# Tuning a minibinder against YdfH

YdfH is a putative helix-turn-helix transcriptional regulator from Pseudomonadota. The binding site centers on a helix and the loop that follows it near the C-terminus, together with a short stretch from the middle of the chain.

Target sequence: MNTSAIAPSELPKAPGRRAAAPEPVTQRNRAYQGFRQQIIDARIRPGQFVSQRELMQLLEMPLAAVRELVPRLEAAGLIKAVPKRGLQIATVDMKLIRNAWQVRAMVEREAVVNFARVASAETLARLIADHEAILERALQPRPDEALEKDAQAVDWGLHDMMVDAIGNEILSEIYRVNSLHVRLIRYDADSMRPVQVVPAMREHLEFLRALADGDADGALDRMMAHIEQSKHRVLGGMLRVGQ

Starting binder: MTKKELRRIFKKLWKINVALVAESKDFTEETKKKLEKRYEFFLKQFNDMDSEDAIELIEVLIEVIKELKEELK

Both the structures and the effect of each substitution come from computation, with nothing measured. The binder has 73 residues in three helices, so every residue numbered above 73 here belongs to the target.

The target presents hydrophobic M94, L235, M238, L239 and V241, bordered by charged residues such as D93, R98, K231 and R240. Binder helix 2 runs from V241 to M94, helix 3 follows the target helix from K231 toward R240, and helix 1 reaches L239. Each mutant is built on and compared with the reference, the best design so far, which at first is the starting binder.

## The hydrophobic center

The mutant with L35F and L57V ranks level with the reference and is set aside. F35 rests against V241 as the leucine did, the shorter V57 still reaches L239, and binder W14 picks up V241. Exchanging these hydrophobic side chains appears to preserve their roles.

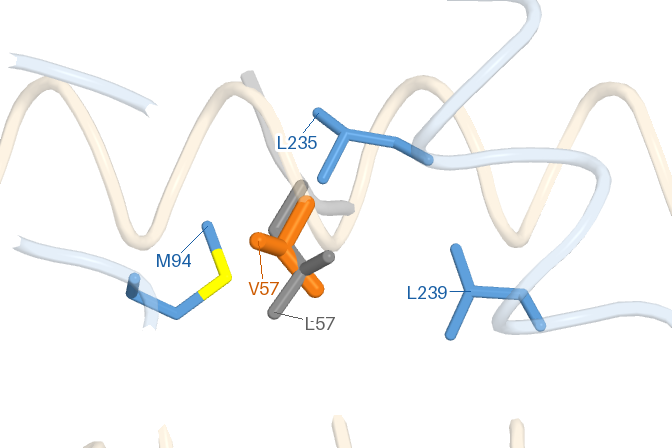
L57V near target M94, L235 and L239, with the old side chain gray, the new one orange and target residues blue. The close-ups each come from a single predicted structure, whose polar contacts are dashed; the description keeps to bonds found in a majority of the models.

F41W with V60I also leaves the ranking essentially unchanged. W41 keeps the contacts with V92, D93 and M238, adds M94, and hydrogen-bonds to the V92 backbone, which a phenylalanine side chain cannot do. I60 covers the same surface as the valine. However, binder F42 loses M94 and E56 loses its packing against K231 and H232, so gains and losses may cancel. Neither substitution is kept.

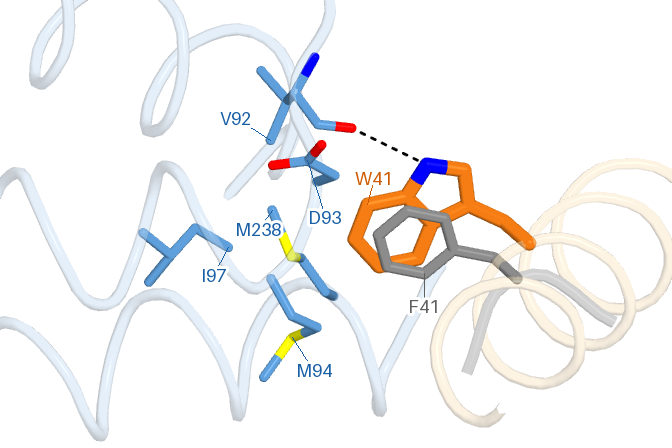
F41W beside target V92, D93, M94 and M238.

Combining E56Q, V60W and V64Y gives a far poorer predicted binder, with no reliable placement on the target. In the reference, E56 forms a salt bridge with K231, V60 sits against H232, L235 and L239, and V64 lies over G236. A glycine lets a partner helix approach closely, so large aromatic rings may not fit here. The lost charge could matter too.

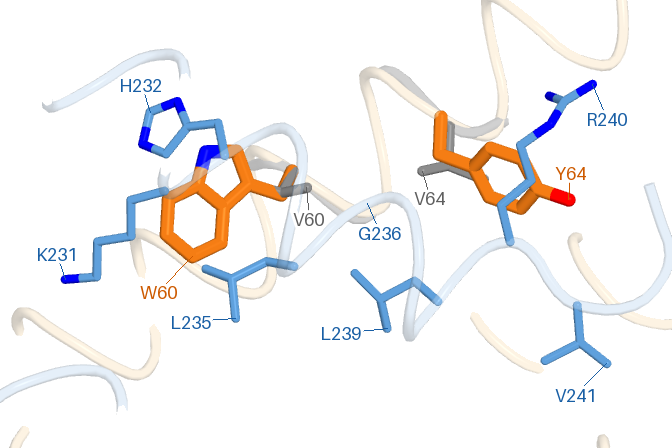
V60W and V64Y laid onto the earlier design's pose, near target H232, L235, G236, L239 and R240.

## Polar contacts around the center

R38E with E71D is expected to hurt. R38 formed a salt bridge and a backbone hydrogen bond with D188 and lay against M238 and V241, whereas E38 retains only V241. The shorter D71 no longer pairs with R240. An acid replacing the partner of D188 is a plausible cause, although the two effects are not separated.

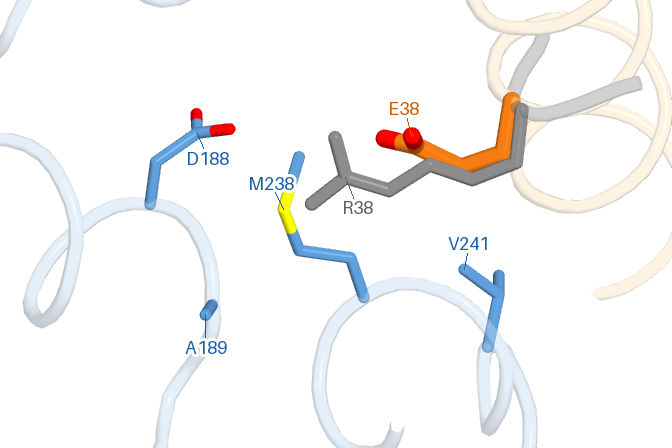
R38E with target D188, M238 and V241.

The calculation strongly disfavors Q45K, L57V and L61V together, and yields no dependable complex. Q45 had hydrogen-bonded to the M94 backbone, and both leucines had touched L239. L57V was tolerated earlier, which points toward the lysine, the shortened residue 61, or the combined loss of packing around L239.

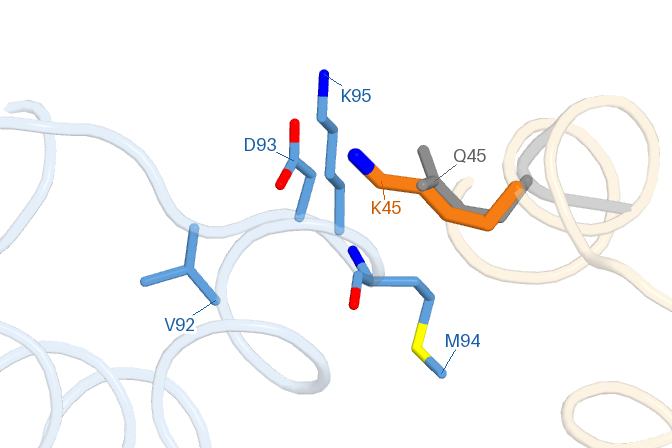
Q45K laid onto the earlier design's pose, beside target D93, M94 and K95.

A mutant carrying V21I, K34Q and Q45M ranks lower. I21 loses the valine's faint contact with V241, while Q34 keeps the lysine's. M45 still lies against D93 and M94, but its side chain cannot replace the amide's hydrogen bond to the M94 backbone. That loss may contribute, as may the lapsed contacts of binder F42 with M94 and E56 with K231.

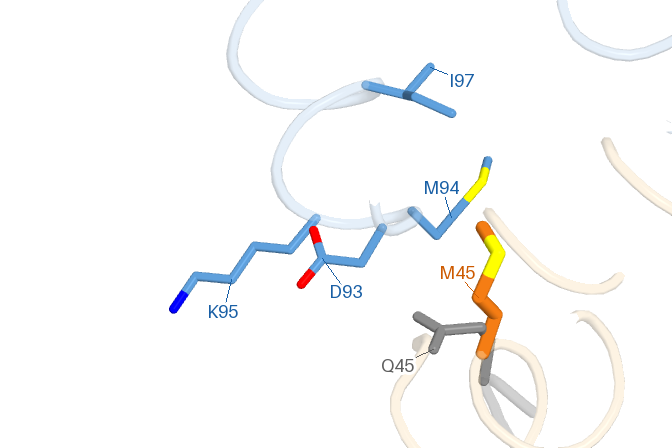
Q45M next to target D93, M94 and K95.

## Helix 2 and the C-terminal loop

K34E with R38K is a better predicted binder and becomes the reference. E34 stays against V241. K38 gives up the arginine's links to D188 and its packing on M238, but hydrogen-bonds to the M238 backbone and still touches V241. Binder F42 loses M94. A lysine amine suits the exposed carbonyls at the end of a helix, and E34, one turn away, might help position it. Neither substitution can be credited alone, but the D188 salt bridge seems dispensable.

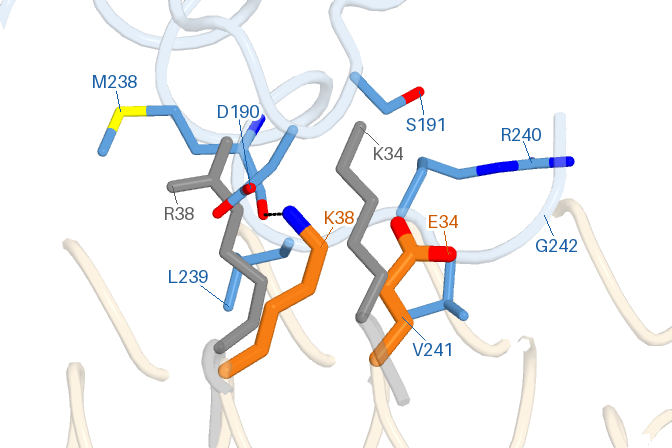
R38K and K34E around target M238, R240 and V241.

E34D with D53S makes no appreciable difference, so the reference stands. D34 still touches V241. S53 loses the salt bridge to R98 and only grazes that residue, but binder D50 takes over the pairing. This replacement may explain why removing a charge costs so little.

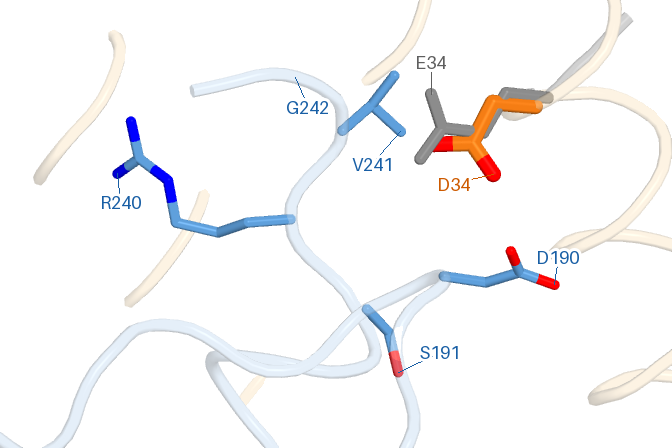
E34D near target R240, V241 and G242.

The mutant with E34Y, E67T and L68H ranks much worse. Y34 keeps V241 and adds a hydrogen bond to the R240 backbone, but binder K38 loses its hold on M238 and V241. Meanwhile, T67 cannot maintain the salt bridge to R240, and H68 lacks the leucine's packing against it. The new hydrogen bond apparently cannot offset disruption on both helices.

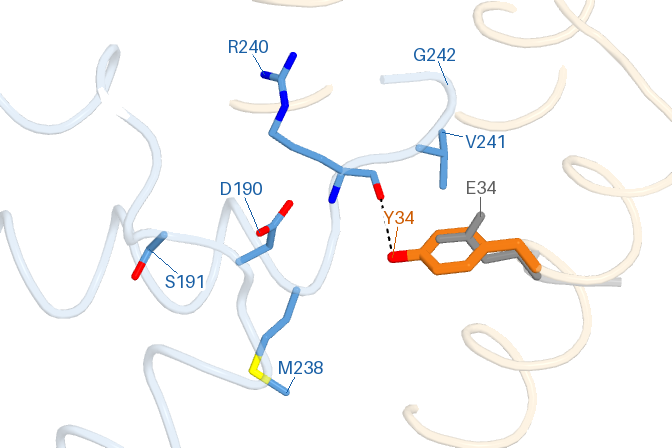
E34Y beside target M238, R240 and V241.

## Along the target helix

F42L, E56S and L57V together are expected to hurt badly. L42 only skims M238 and L239, which the phenylalanine ring covered. S56 loses the salt bridge to K231 and the hydrogen bond to H232, and V57 keeps M94 but falls short of L239. Although E56 sits near the like-charged E228, its favorable contacts may outweigh that repulsion. Shrinking all three side chains probably leaves the center underfilled.

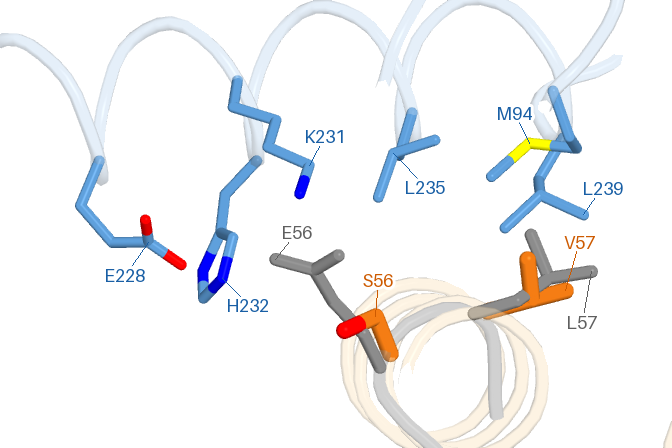
E56S and L57V facing target M94, K231, H232, L235 and L239.

With L6Y, K33R and V64I, the ranking holds steady and the reference is retained. Positions 6 and 33 make no lasting target contact before or after. I64 shifts from G236 to L239 while keeping R240. Nearby, binder D53 gains a salt bridge to K231 and E63 a hydrogen bond to H232, while L61 loses L239 and E71 loses R240. Position 64 seems to accommodate one extra carbon.

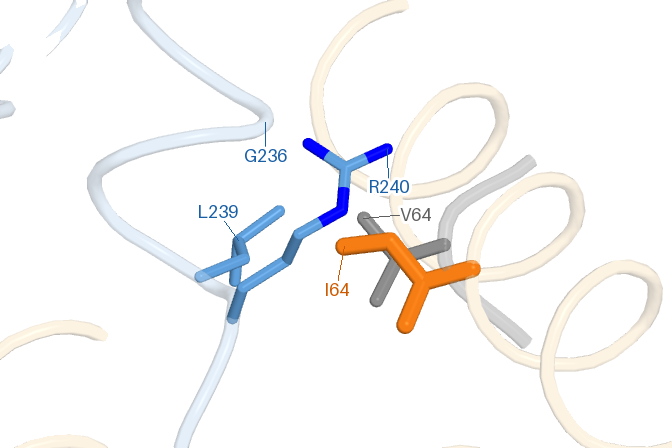
V64I near target G236, L239 and R240.

The combination of L61G, E67N and E71P is heavily disfavored by the calculation. G61 has almost no contact with L239, and neither N67 nor P71 maintains a salt bridge to R240. Glycine and proline also tend to destabilize helices, so the cost may include a less stable helix 3.

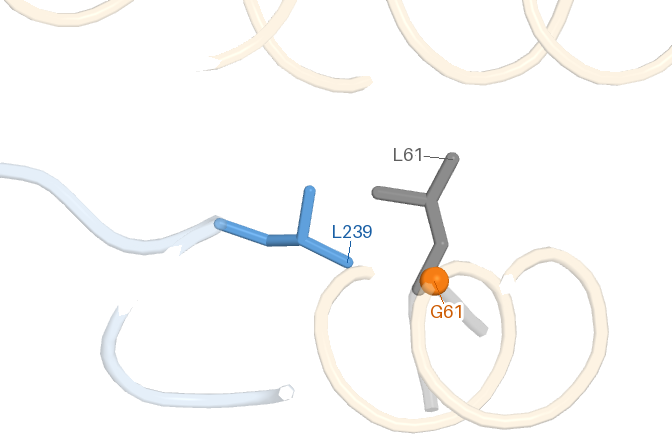
L61G opposite target L239.

## The rim, from V241 to D93

N17Y, D48I and S51V together rank higher, and this mutant is the new reference. N17 had only a marginal contact with L239 in the previous reference, whereas Y17 hydrogen-bonds to the backbones of L239 and V241. Binder V21 now rests against V241. I48 gains contact with D93, and removing an acid near that aspartate may ease repulsion. Position 51 remains without a steady target contact, and the salt bridge from E71 to R240 disappears. The tyrosine's reach and the isoleucine's packing are both plausible contributors.

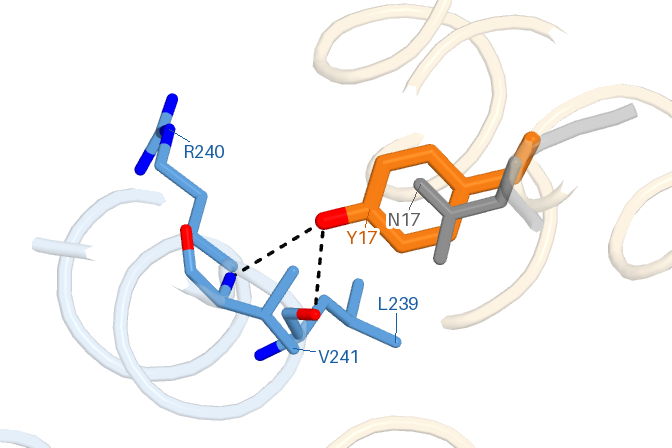
N17Y alongside target L239, R240 and V241.

Adding F10V, E34I and F42L produces a poorer predicted binder. V10 loses a slight contact with L239, and L42 keeps L239 but loses M238. I34 touches V241 but lacks the hydrogen bond to the G242 backbone that E34 makes in this reference. Binder Y17 also loses its bond to L239, and V21 leaves V241. Both mutants containing F42L rank lower, which hints that the ring matters.

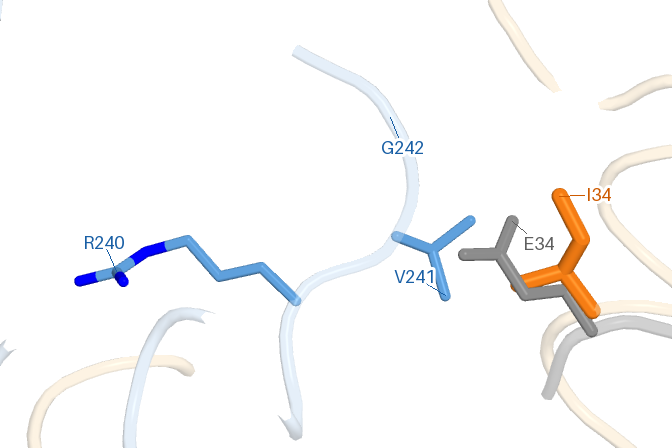
E34I with target R240, V241 and G242.

V21L with E34I is neither favored nor disfavored, and is not carried forward. L21 only brushes V241, and I34 loses steady contact with both V241 and G242. These contacts therefore look optional, and the preceding decline more likely involves F10V, F42L or the combination.

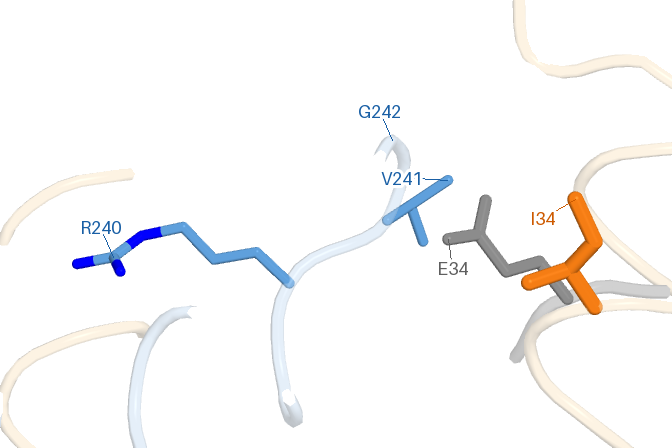
E34I near target R240, V241 and G242.

L35G with K38R ranks about the same, leaving the reference in place. G35 nearly loses V241, but binder W14 and Y17 now pack against it. R38 keeps the hydrogen bond to the M238 backbone and adds one to that of R240, while Y17 loses its bond to L239. Neighbors seem able to cover for one another around V241, and either basic residue appears workable at position 38.

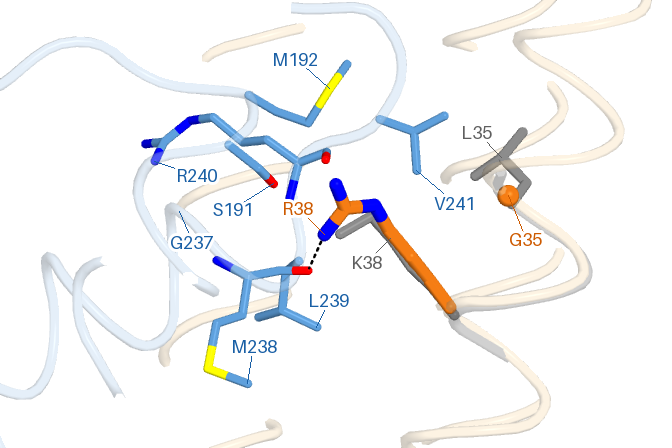
K38R and L35G around target M238, R240 and V241.

## The whole interface

The best design carries N17Y, K34E, R38K, D48I and S51V. It is a far better predicted binder than the starting design, and its interface is modelled with confidence.

Final binder: MTKKELRRIFKKLWKIYVALVAESKDFTEETKKELEKKYEFFLKQFNIMDVEDAIELIEVLIEVIKELKEELK

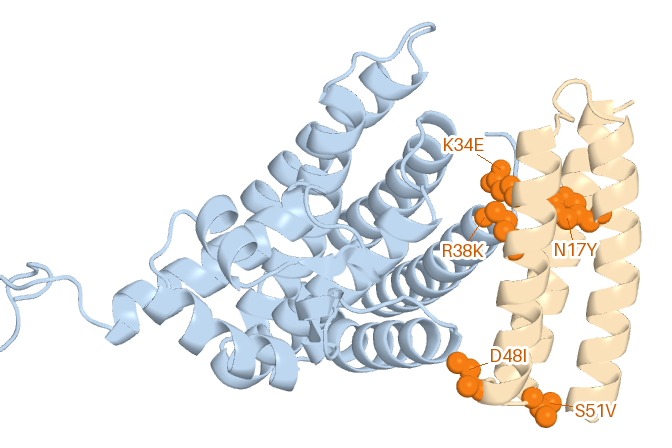
The final complex, with the target pale blue, the binder pale orange and side chains that differ from the start as orange spheres.

Because substitutions were made in groups, preferences at single positions remain inferences. The predictions favor a well-filled hydrophobic center, with binder F42, L57, V60 and L61 covering target L235, M238 and L239, and compact valine or isoleucine at positions 60 and 64.

Around that center, they favor side chains that hydrogen-bond to exposed target backbone: Y17 to L239 and V241, a lysine or arginine at 38 to M238, and Q45 to M94. The best design also places I48 against D93 and pairs acids with the target's basic residues, namely E56 with K231, E67 with R240 and D53 with R98. Positions 21, 34, 35 and 53 appear more forgiving.

The combinations to avoid, by these predictions, put large aromatics at 60 and 64, an acid at 38, or glycine and proline in helix 3. The same goes for those that remove Q45's amide, shrink several central side chains at once, or strip away several of the contacts with R240.